Interviewer: How does a small helical protein cover a greasy patch on its target while satisfying the acidic and basic side chains around the rim? That is the problem for a minibinder facing a bacterial peptidase A2 domain-containing protein.

The target sequence is: MGETMGTFYGKCKIENPADRTRSAVIPKLLIDTGSEFTWVSERTLERLGIQREKKDVSFVLANGQHVTRSVGFAIIRLDKYFTIDEVVFAEPGDLSLLGARTLEGLNLTIDPGRRRLVAAGPLPAASPTSQRLTSALHPTPKKPRAGKRRL

The starting binder is: MSGRERVRRVRREQRRILLEASSILFEGKDSEAMERLLEREREEFARYEELAREAARLLEEVRRGPPREELLPRLMRRYSRDMRIVEEEARR

Backbone model:
Amino acid sequence: MGETMGTFYGKCKIENPADRTRSAVIPKLLIDTGSEFTWVSERTLERLGIQREKKDVSFVLANGQHVTRSVGFAIIRLDKYFTIDEVVFAEPGDLSLLGARTLEGLNLTIDPGRRRLVAAGPLPAASPTSQRLTSALHPTPKKPRAGKRRL
Amino acid sequence: MSGRERVRRVRREQRRILLEASSILFEGKDSEAMERLLEREREEFARYEELAREAARLLEEVRRGPPREELLPRLMRRYSRDMRIVEEEARR
Repeated sequence: MGETMGTFYGKCKIENPADRTRSAVIPKLLIDTGSEFTWVSERTLERLGIQREKKDVSFVLANGQHVTRSVGFAIIRLDKYFTIDEVVFAEPGDLSLLGARTLEGLNLTIDPGRRRLVAAGPLPAASPTSQRLTSALHPTPKKPRAGKRRL
Repeated sequence: MSGRERVRRVRREQRRILLEASSILFEGKDSEAMERLLEREREEFARYEELAREAARLLEEVRRGPPREELLPRLMRRYSRDMRIVEEEARR
């Protein structure tokens, strides 16, 4: 994972949340924090059986062009990390990319000094430190309940 | 906690709920596991009346029995709508 300054790619696995046996690997998916949403080719999403949960959603592309696209949900895996997020059904001519919301869900951020992705939270020490490190993966000042967070 | 931080927290929790629901359904776990998940969702979002009401409605549907196959798509469709509610609250 990781590329030269300004362009990063990652190997991602996309899974259908409703049927986890249906998956596809995207060997070289552009990582682009300038895009809020993740875009994956509609052919790939359709082959996986991922449904268009929202239709005719409006987007404004970087060139100012207005388009409408469908959105569905996918489980996205990158290295040992995974999340679920909305994915845009990319049409022919669209870029496929991993967007900022998905990186947030993976708890990953870009390390500009090393031009690669790193974990966003505290990293474990070489030896276990304490349950406090596990608690930091739930970074609310008042995490009162097991399993879920009160809002 | 800032409004932006609160939105991130809710989004993180919704992702966890969706993943757990997917696992419950994929692994063929019983409706009790889904009921527990939906009860936790209701508690997590209790301050958001509309979200709590929808979670309670889904919980009652699960208690009445199938169709289990529709629950995950319904949670998925609510995700963006719920986030808009939370974002509006965060603006104060």

Designer: Binder helices 1 and 4 form the interface. Their L18, L19, M76 and Y79 cover a patch that includes target F73, I75, F82 and I84, while polar side chains meet the charged rim. All structures and binding effects here are computed estimates, untested by experiment.

Interviewer: Each swap is made in the binder, on the best design so far. What happens with F26K and M76A?

Designer: This mutant ranks far worse. Originally, F26 on helix 1 rests against target R20 and T21, and M76 on helix 4 against target P17 and F73. Afterwards the binder cannot be placed reliably. Lysine may repel target R20, and alanine may leave a hollow, but the two effects cannot be separated.

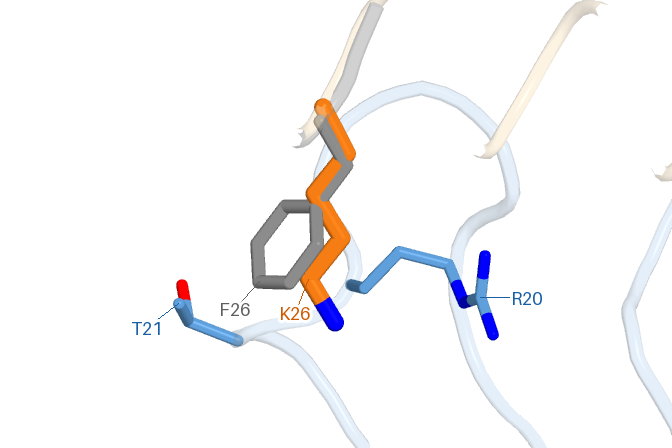
F26K is overlaid on the earlier pose near target R20 and T21, with the old side chain gray, the new one orange and target residues blue. These views use one predicted model apiece and draw its polar contacts as dashes; the discussion ignores those that don't recur across predictions.

Interviewer: And E5L with S22D, both on helix 1?

Designer: Predicted binding is much weaker, so the starting design stays. E5 has no steady partner, whereas S22 hydrogen-bonds to target R20 and the backbone of target P17. The mutant has no dependable binding geometry. Aspartate might seem suited to an arginine, but it cannot donate a hydrogen bond as serine does, and its charge may be costly to bury.

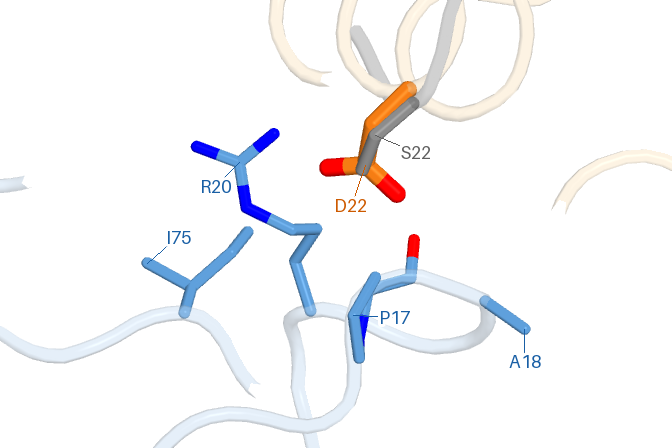
S22D is overlaid on the earlier pose beside target P17, A18, R20 and I75.

Interviewer: What about F26Y and P73Y?

Designer: The modelled interface improves, and both swaps are carried forward. Binder P73, on helix 4, only grazes target E53, while Y73 lies against target A18 and Q51. Y26 keeps target R20 but loses T21. The binder shifts, bringing its E69 against target A18. The longer reach at position 73 plausibly helps, though neither swap is tested alone.

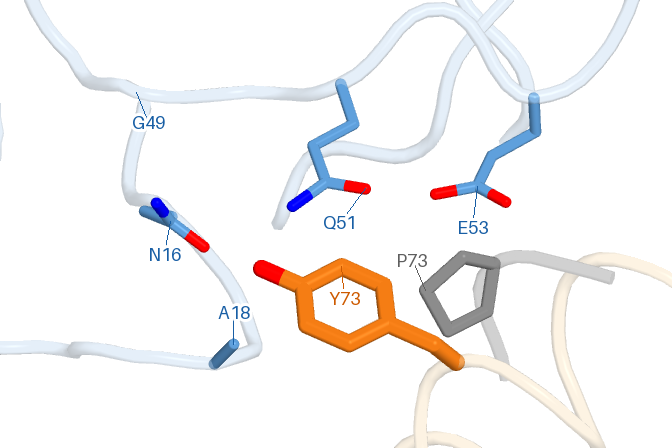
P73Y is shown with target N16, A18, G49, Q51 and E53.

Interviewer: What comes of L19F with R84L?

Designer: The modelled interface deteriorates sharply. L19 nestles among target I75, F82, T83 and I84, but F19 meets target G105, L106 and N107 in a shifted pose. Binder R11 also loses its salt bridge to target E104. Binder position 84 has no lasting contact either way, so the likelier cause is a ring that fits poorly in leucine's place.

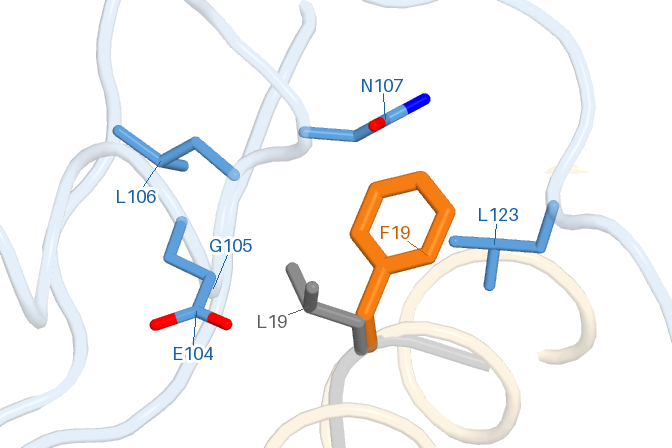
L19F is shown near target E104, G105, L106, N107 and L123, with the old binder overlaid on the new pose.

Interviewer: How do R15K and R77H fare?

Designer: The mutant ranks better and becomes the best design so far. Like the arginine, K15 on helix 1 touches target I84, forms a salt bridge with target D85 and hydrogen-bonds to the backbone of target R101. Its charge no longer sits close to that of R101, which may ease repulsion. Binder position 77 only brushes target E53 either way, though histidine could contribute. Binder R11 and R12 also gain packing with target R101 and L123, respectively.

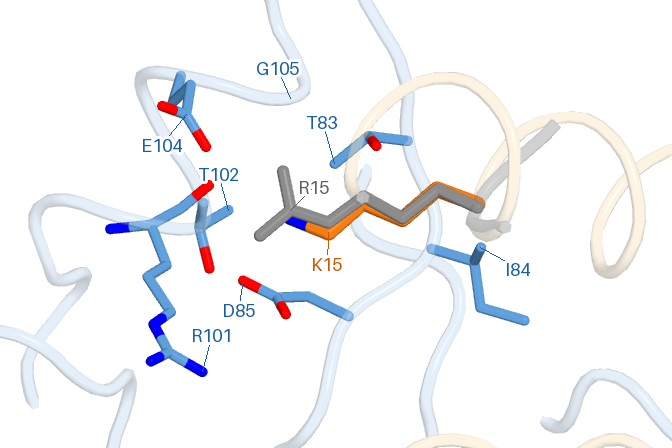
R15K is shown among target I84, D85, R101 and G105.

Interviewer: Suppose the swaps are K15F and M76F.

Designer: Predicted binding is greatly reduced, and no reliable placement emerges. Phenylalanine can supply neither K15's salt bridge to target D85 nor its hydrogen bond. The other ring replaces a flexible methionine lying against target P17, E53 and F73, so both swaps may cost something.

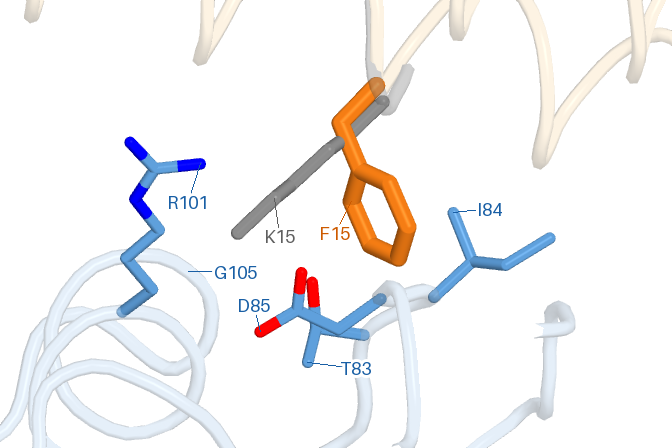
K15F is overlaid on the earlier pose near target I84, D85 and R101.

Interviewer: And M76F paired with S23D?

Designer: That mutant ranks worse. On helix 1, D23 turns serine's hydrogen bond with target R20 into a salt bridge, while F76 keeps methionine's partners and adds target I84. These local contacts do not explain the decline. Elsewhere, target R101 loses its packing with binder R11 and its salt bridge with binder E87, which may outweigh the gains.

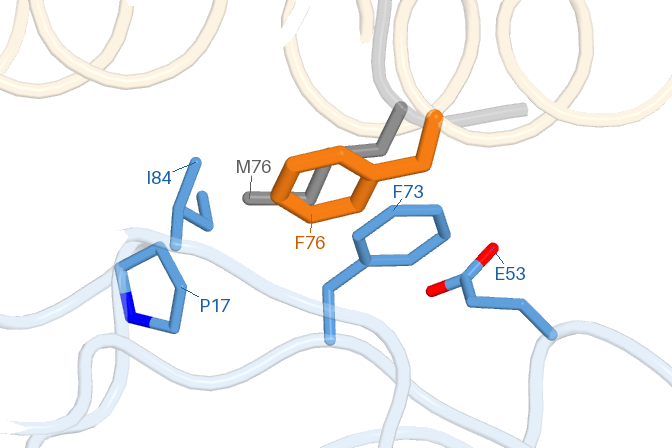
M76F is shown with target P17, E53, F73 and I84.

Interviewer: What do K15S and R16L do?

Designer: They make predicted binding much weaker. S15 hydrogen-bonds to the backbone of target I84 but gives up the salt bridge to target D85. L16 reaches target L133, where R16 has no regular partner. The binder moves, breaking the links from its S80 to target K54 and its E87 to target R101. Losing lysine's reach and charge is a plausible cause.

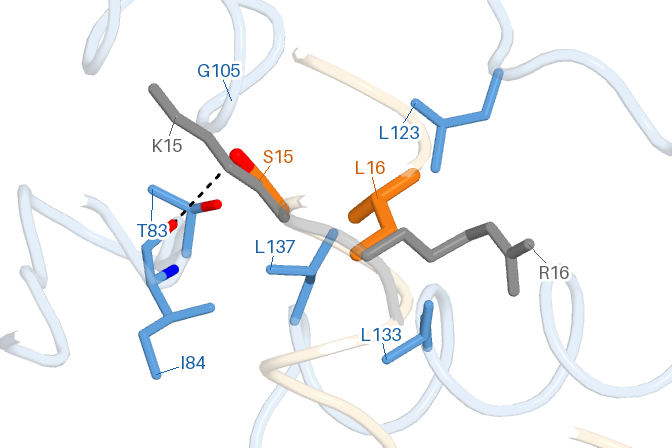
K15S and R16L appear near target I84, G105 and L133, with the old binder overlaid on the new pose.

Interviewer: How about R11L with S22L?

Designer: It ranks far worse, with the binder's position left uncertain. Leucine at 11 removes a positive charge near target R101, but also the salt bridge to target E104. Leucine at 22 puts bulk where a small hydroxyl bonds to the target loop carrying P17 and R20. Either loss could be responsible.

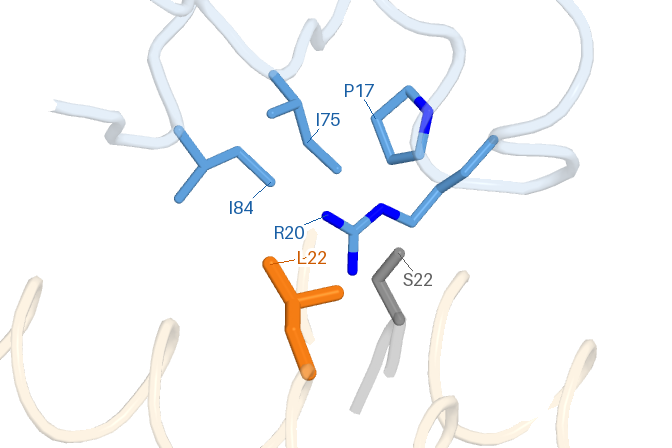
S22L is shown with target P17, R20, I75 and I84.

Interviewer: On helix 4, what follows from L72Q and E87Q?

Designer: The modelled interface deteriorates badly, leaving no trustworthy arrangement. L72 covers target P17 and A18, and E87 pairs with target R101. Glutamine makes the first position polar and the second neutral, which may loosen the helix at two distant points.

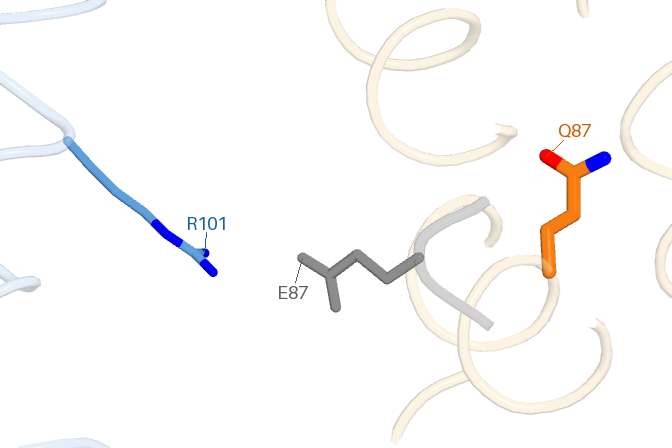
E87Q is overlaid on the earlier pose beside target R101.

Interviewer: K15R and Y73P restore two starting residues. What is the result?

Designer: Predicted binding is reduced, so K15 and Y73 stay. R15 still pairs with target D85 but again brings its charge near target R101. P73 touches target A18 without tyrosine's contacts to Q51 and E53. As the pose changes, binder R11 loses its bridge to target E104, and binder Y79 leaves target F73. This supports keeping the lysine and tyrosine, without showing which matters more.

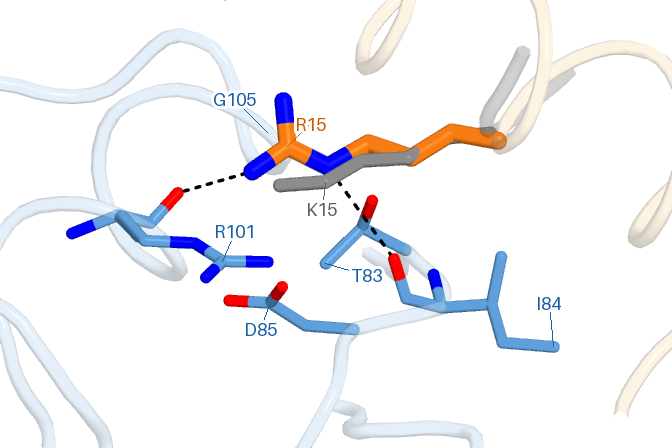
K15R is shown with target T83, I84, D85, R101 and G105.

Interviewer: What happens with E69A and M76E?

Designer: This mutant ranks far worse and has no well-defined pose. Alanine shortens a side chain that touches target A18. Glutamate at 76 puts a negative charge against nonpolar target P17 and F73 and beside acidic E53, which seems the larger problem.

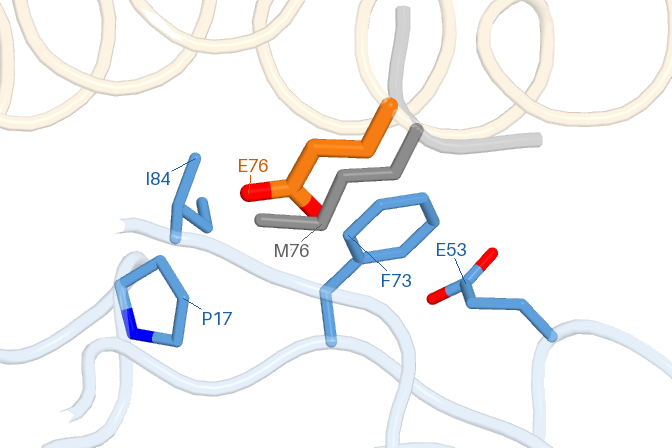
M76E is overlaid on the earlier pose among target P17, E53, F73 and I84.

Interviewer: And R12V with M76V?

Designer: Predicted binding is far weaker. V12 keeps arginine's contact with target L123 and adds E104, while V76 retains target E53 and F73 but loses P17, and the binder shifts. Short, branched valine may fail to span the space methionine fills. It is also a poorer helix former, which could matter at both positions.

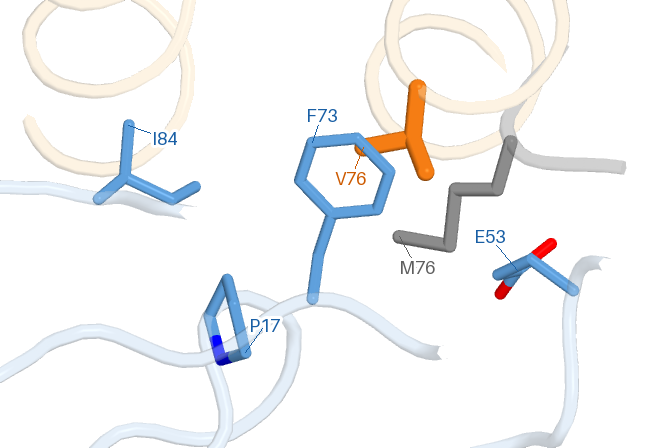
M76V is shown with target P17, E53, F73 and I84.

Interviewer: Where do Y79H and E87Y lead?

Designer: The modelled interface deteriorates markedly. Y79 lies against target F73 and E86, whereas the smaller H79 hardly reaches F73. Y87 finds no steady partner to replace the salt bridge with target R101. In the altered pose, binder S80 also loses its hydrogen bond to target K54. Lost packing and lost charge pairing may both contribute.

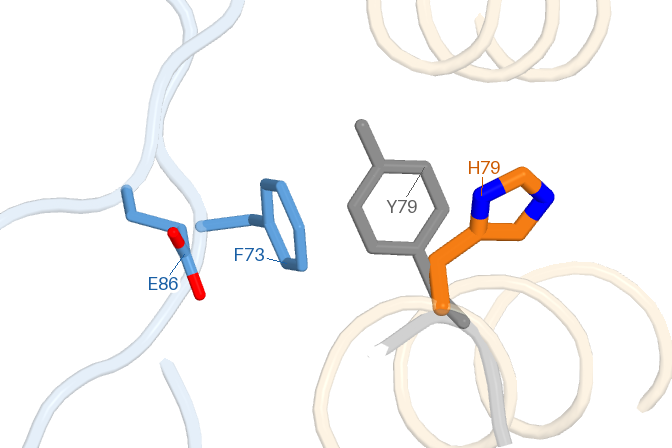
Y79H is shown beside target F73 and E86.

Interviewer: What about S22W and M76L?

Designer: Predicted binding is greatly reduced, with no convincing placement. Tryptophan is probably too large for serine's spot beside target P17 and R20, consistent with the aspartate and leucine mutants there. Leucine at 76 stays nonpolar, but may fit against target P17 and F73 less well than methionine.

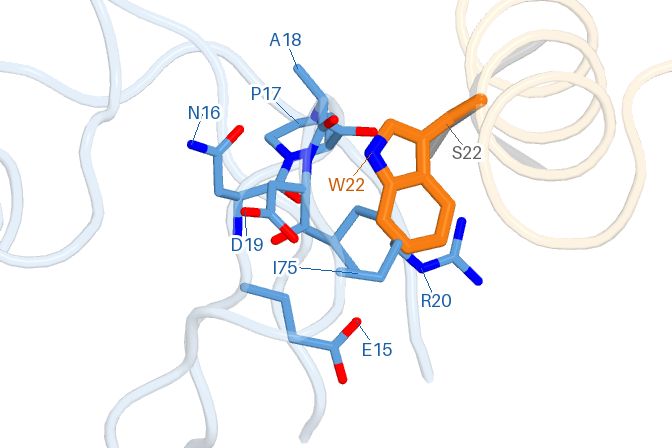
S22W is overlaid on the earlier pose near target P17, A18, R20 and I75.

Interviewer: Near the start of helix 1, how do E5D and R8T fare?

Designer: Predicted binding is essentially unchanged, and the swaps are not kept. D5 loses glutamate's contact with target P124. T8 touches target E104, as R8 does, and adds a hydrogen bond to it, while the pose shifts. This edge may be tolerant, or the loss and gain may cancel.

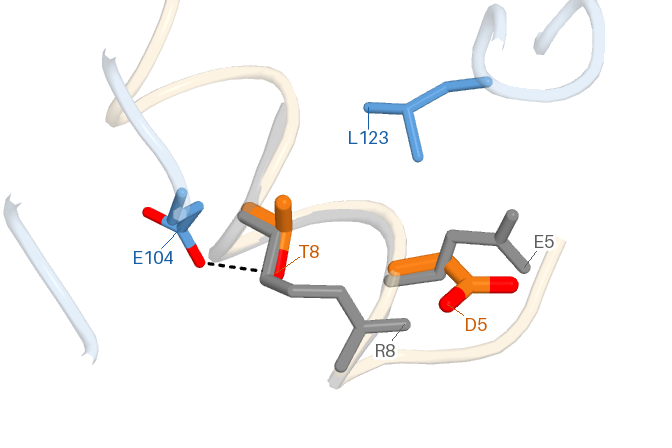
R8T and E5D appear near target E104 and L123, with the old binder overlaid on the new pose.

Interviewer: And Y79E with S80A?

Designer: The mutant ranks far worse and cannot be positioned with confidence. Glutamate replaces a ring lying against target F73 and E86, and may repel the latter. Alanine removes the hydroxyl through which S80 can bond to target K54 and E86. Their separate costs are unknown.

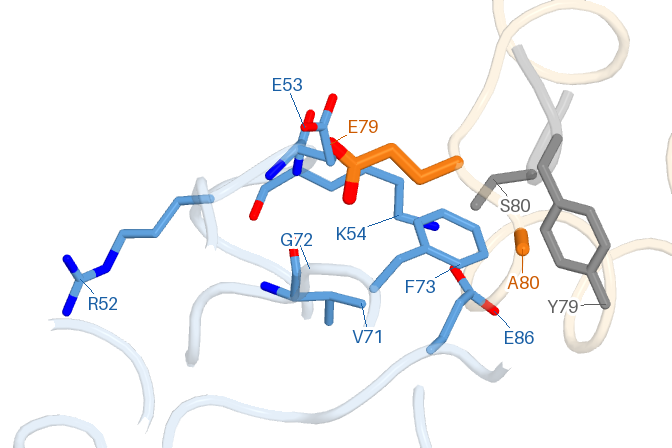
S80A and Y79E are overlaid on the earlier pose near target K54, F73 and E86.

Interviewer: Which design comes out best overall?

Designer: The one carrying R15K, F26Y, P73Y and R77H. Its predicted binding is stronger than the starting binder's, and its interface is modelled with confidence.

Its sequence is: MSGRERVRRVRREQKRILLEASSILYEGKDSEAMERLLEREREEFARYEELAREAARLLEEVRRGPPREELLYRLMHRYSRDMRIVEEEARR

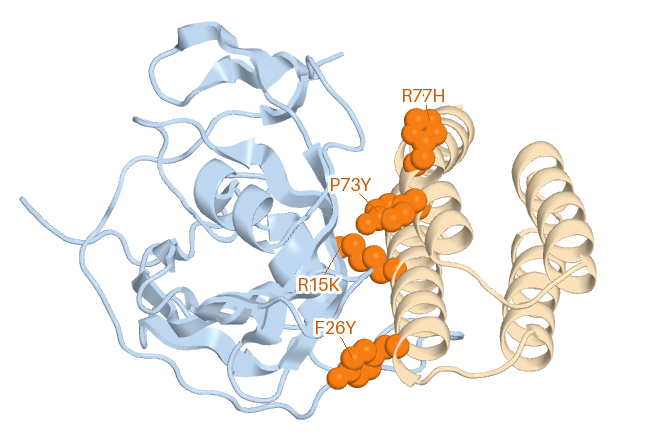
The final complex has the target in pale blue and the binder in pale orange, with side chains that differ from the start as orange spheres.

Interviewer: So what does this target want from a binder?

Designer: The predictions favor a closely fitted nonpolar center, with binder L18, L19, M76 and Y79 covering target P17, F73, I75, F82 and I84. Binder L72 and Y73 extend that cover to target A18, and Y73 also to Q51. Small hydroxyl side chains suit binder position 22, beside target P17 and R20, and position 80, beside target K54 and E86. Around the rim, the favored charge pairs are binder K15 with target D85, binder R11 with target E104, and binder E87 with target R101.

Because the swaps come in pairs, each single-position preference is an inference. Still, every mutant replacing binder S22 or M76 ranks worse. The predictions also argue against a bulky ring at 19, an uncharged residue at 15 or 87, and an acid at 76 or 79, next to the target's own glutamates.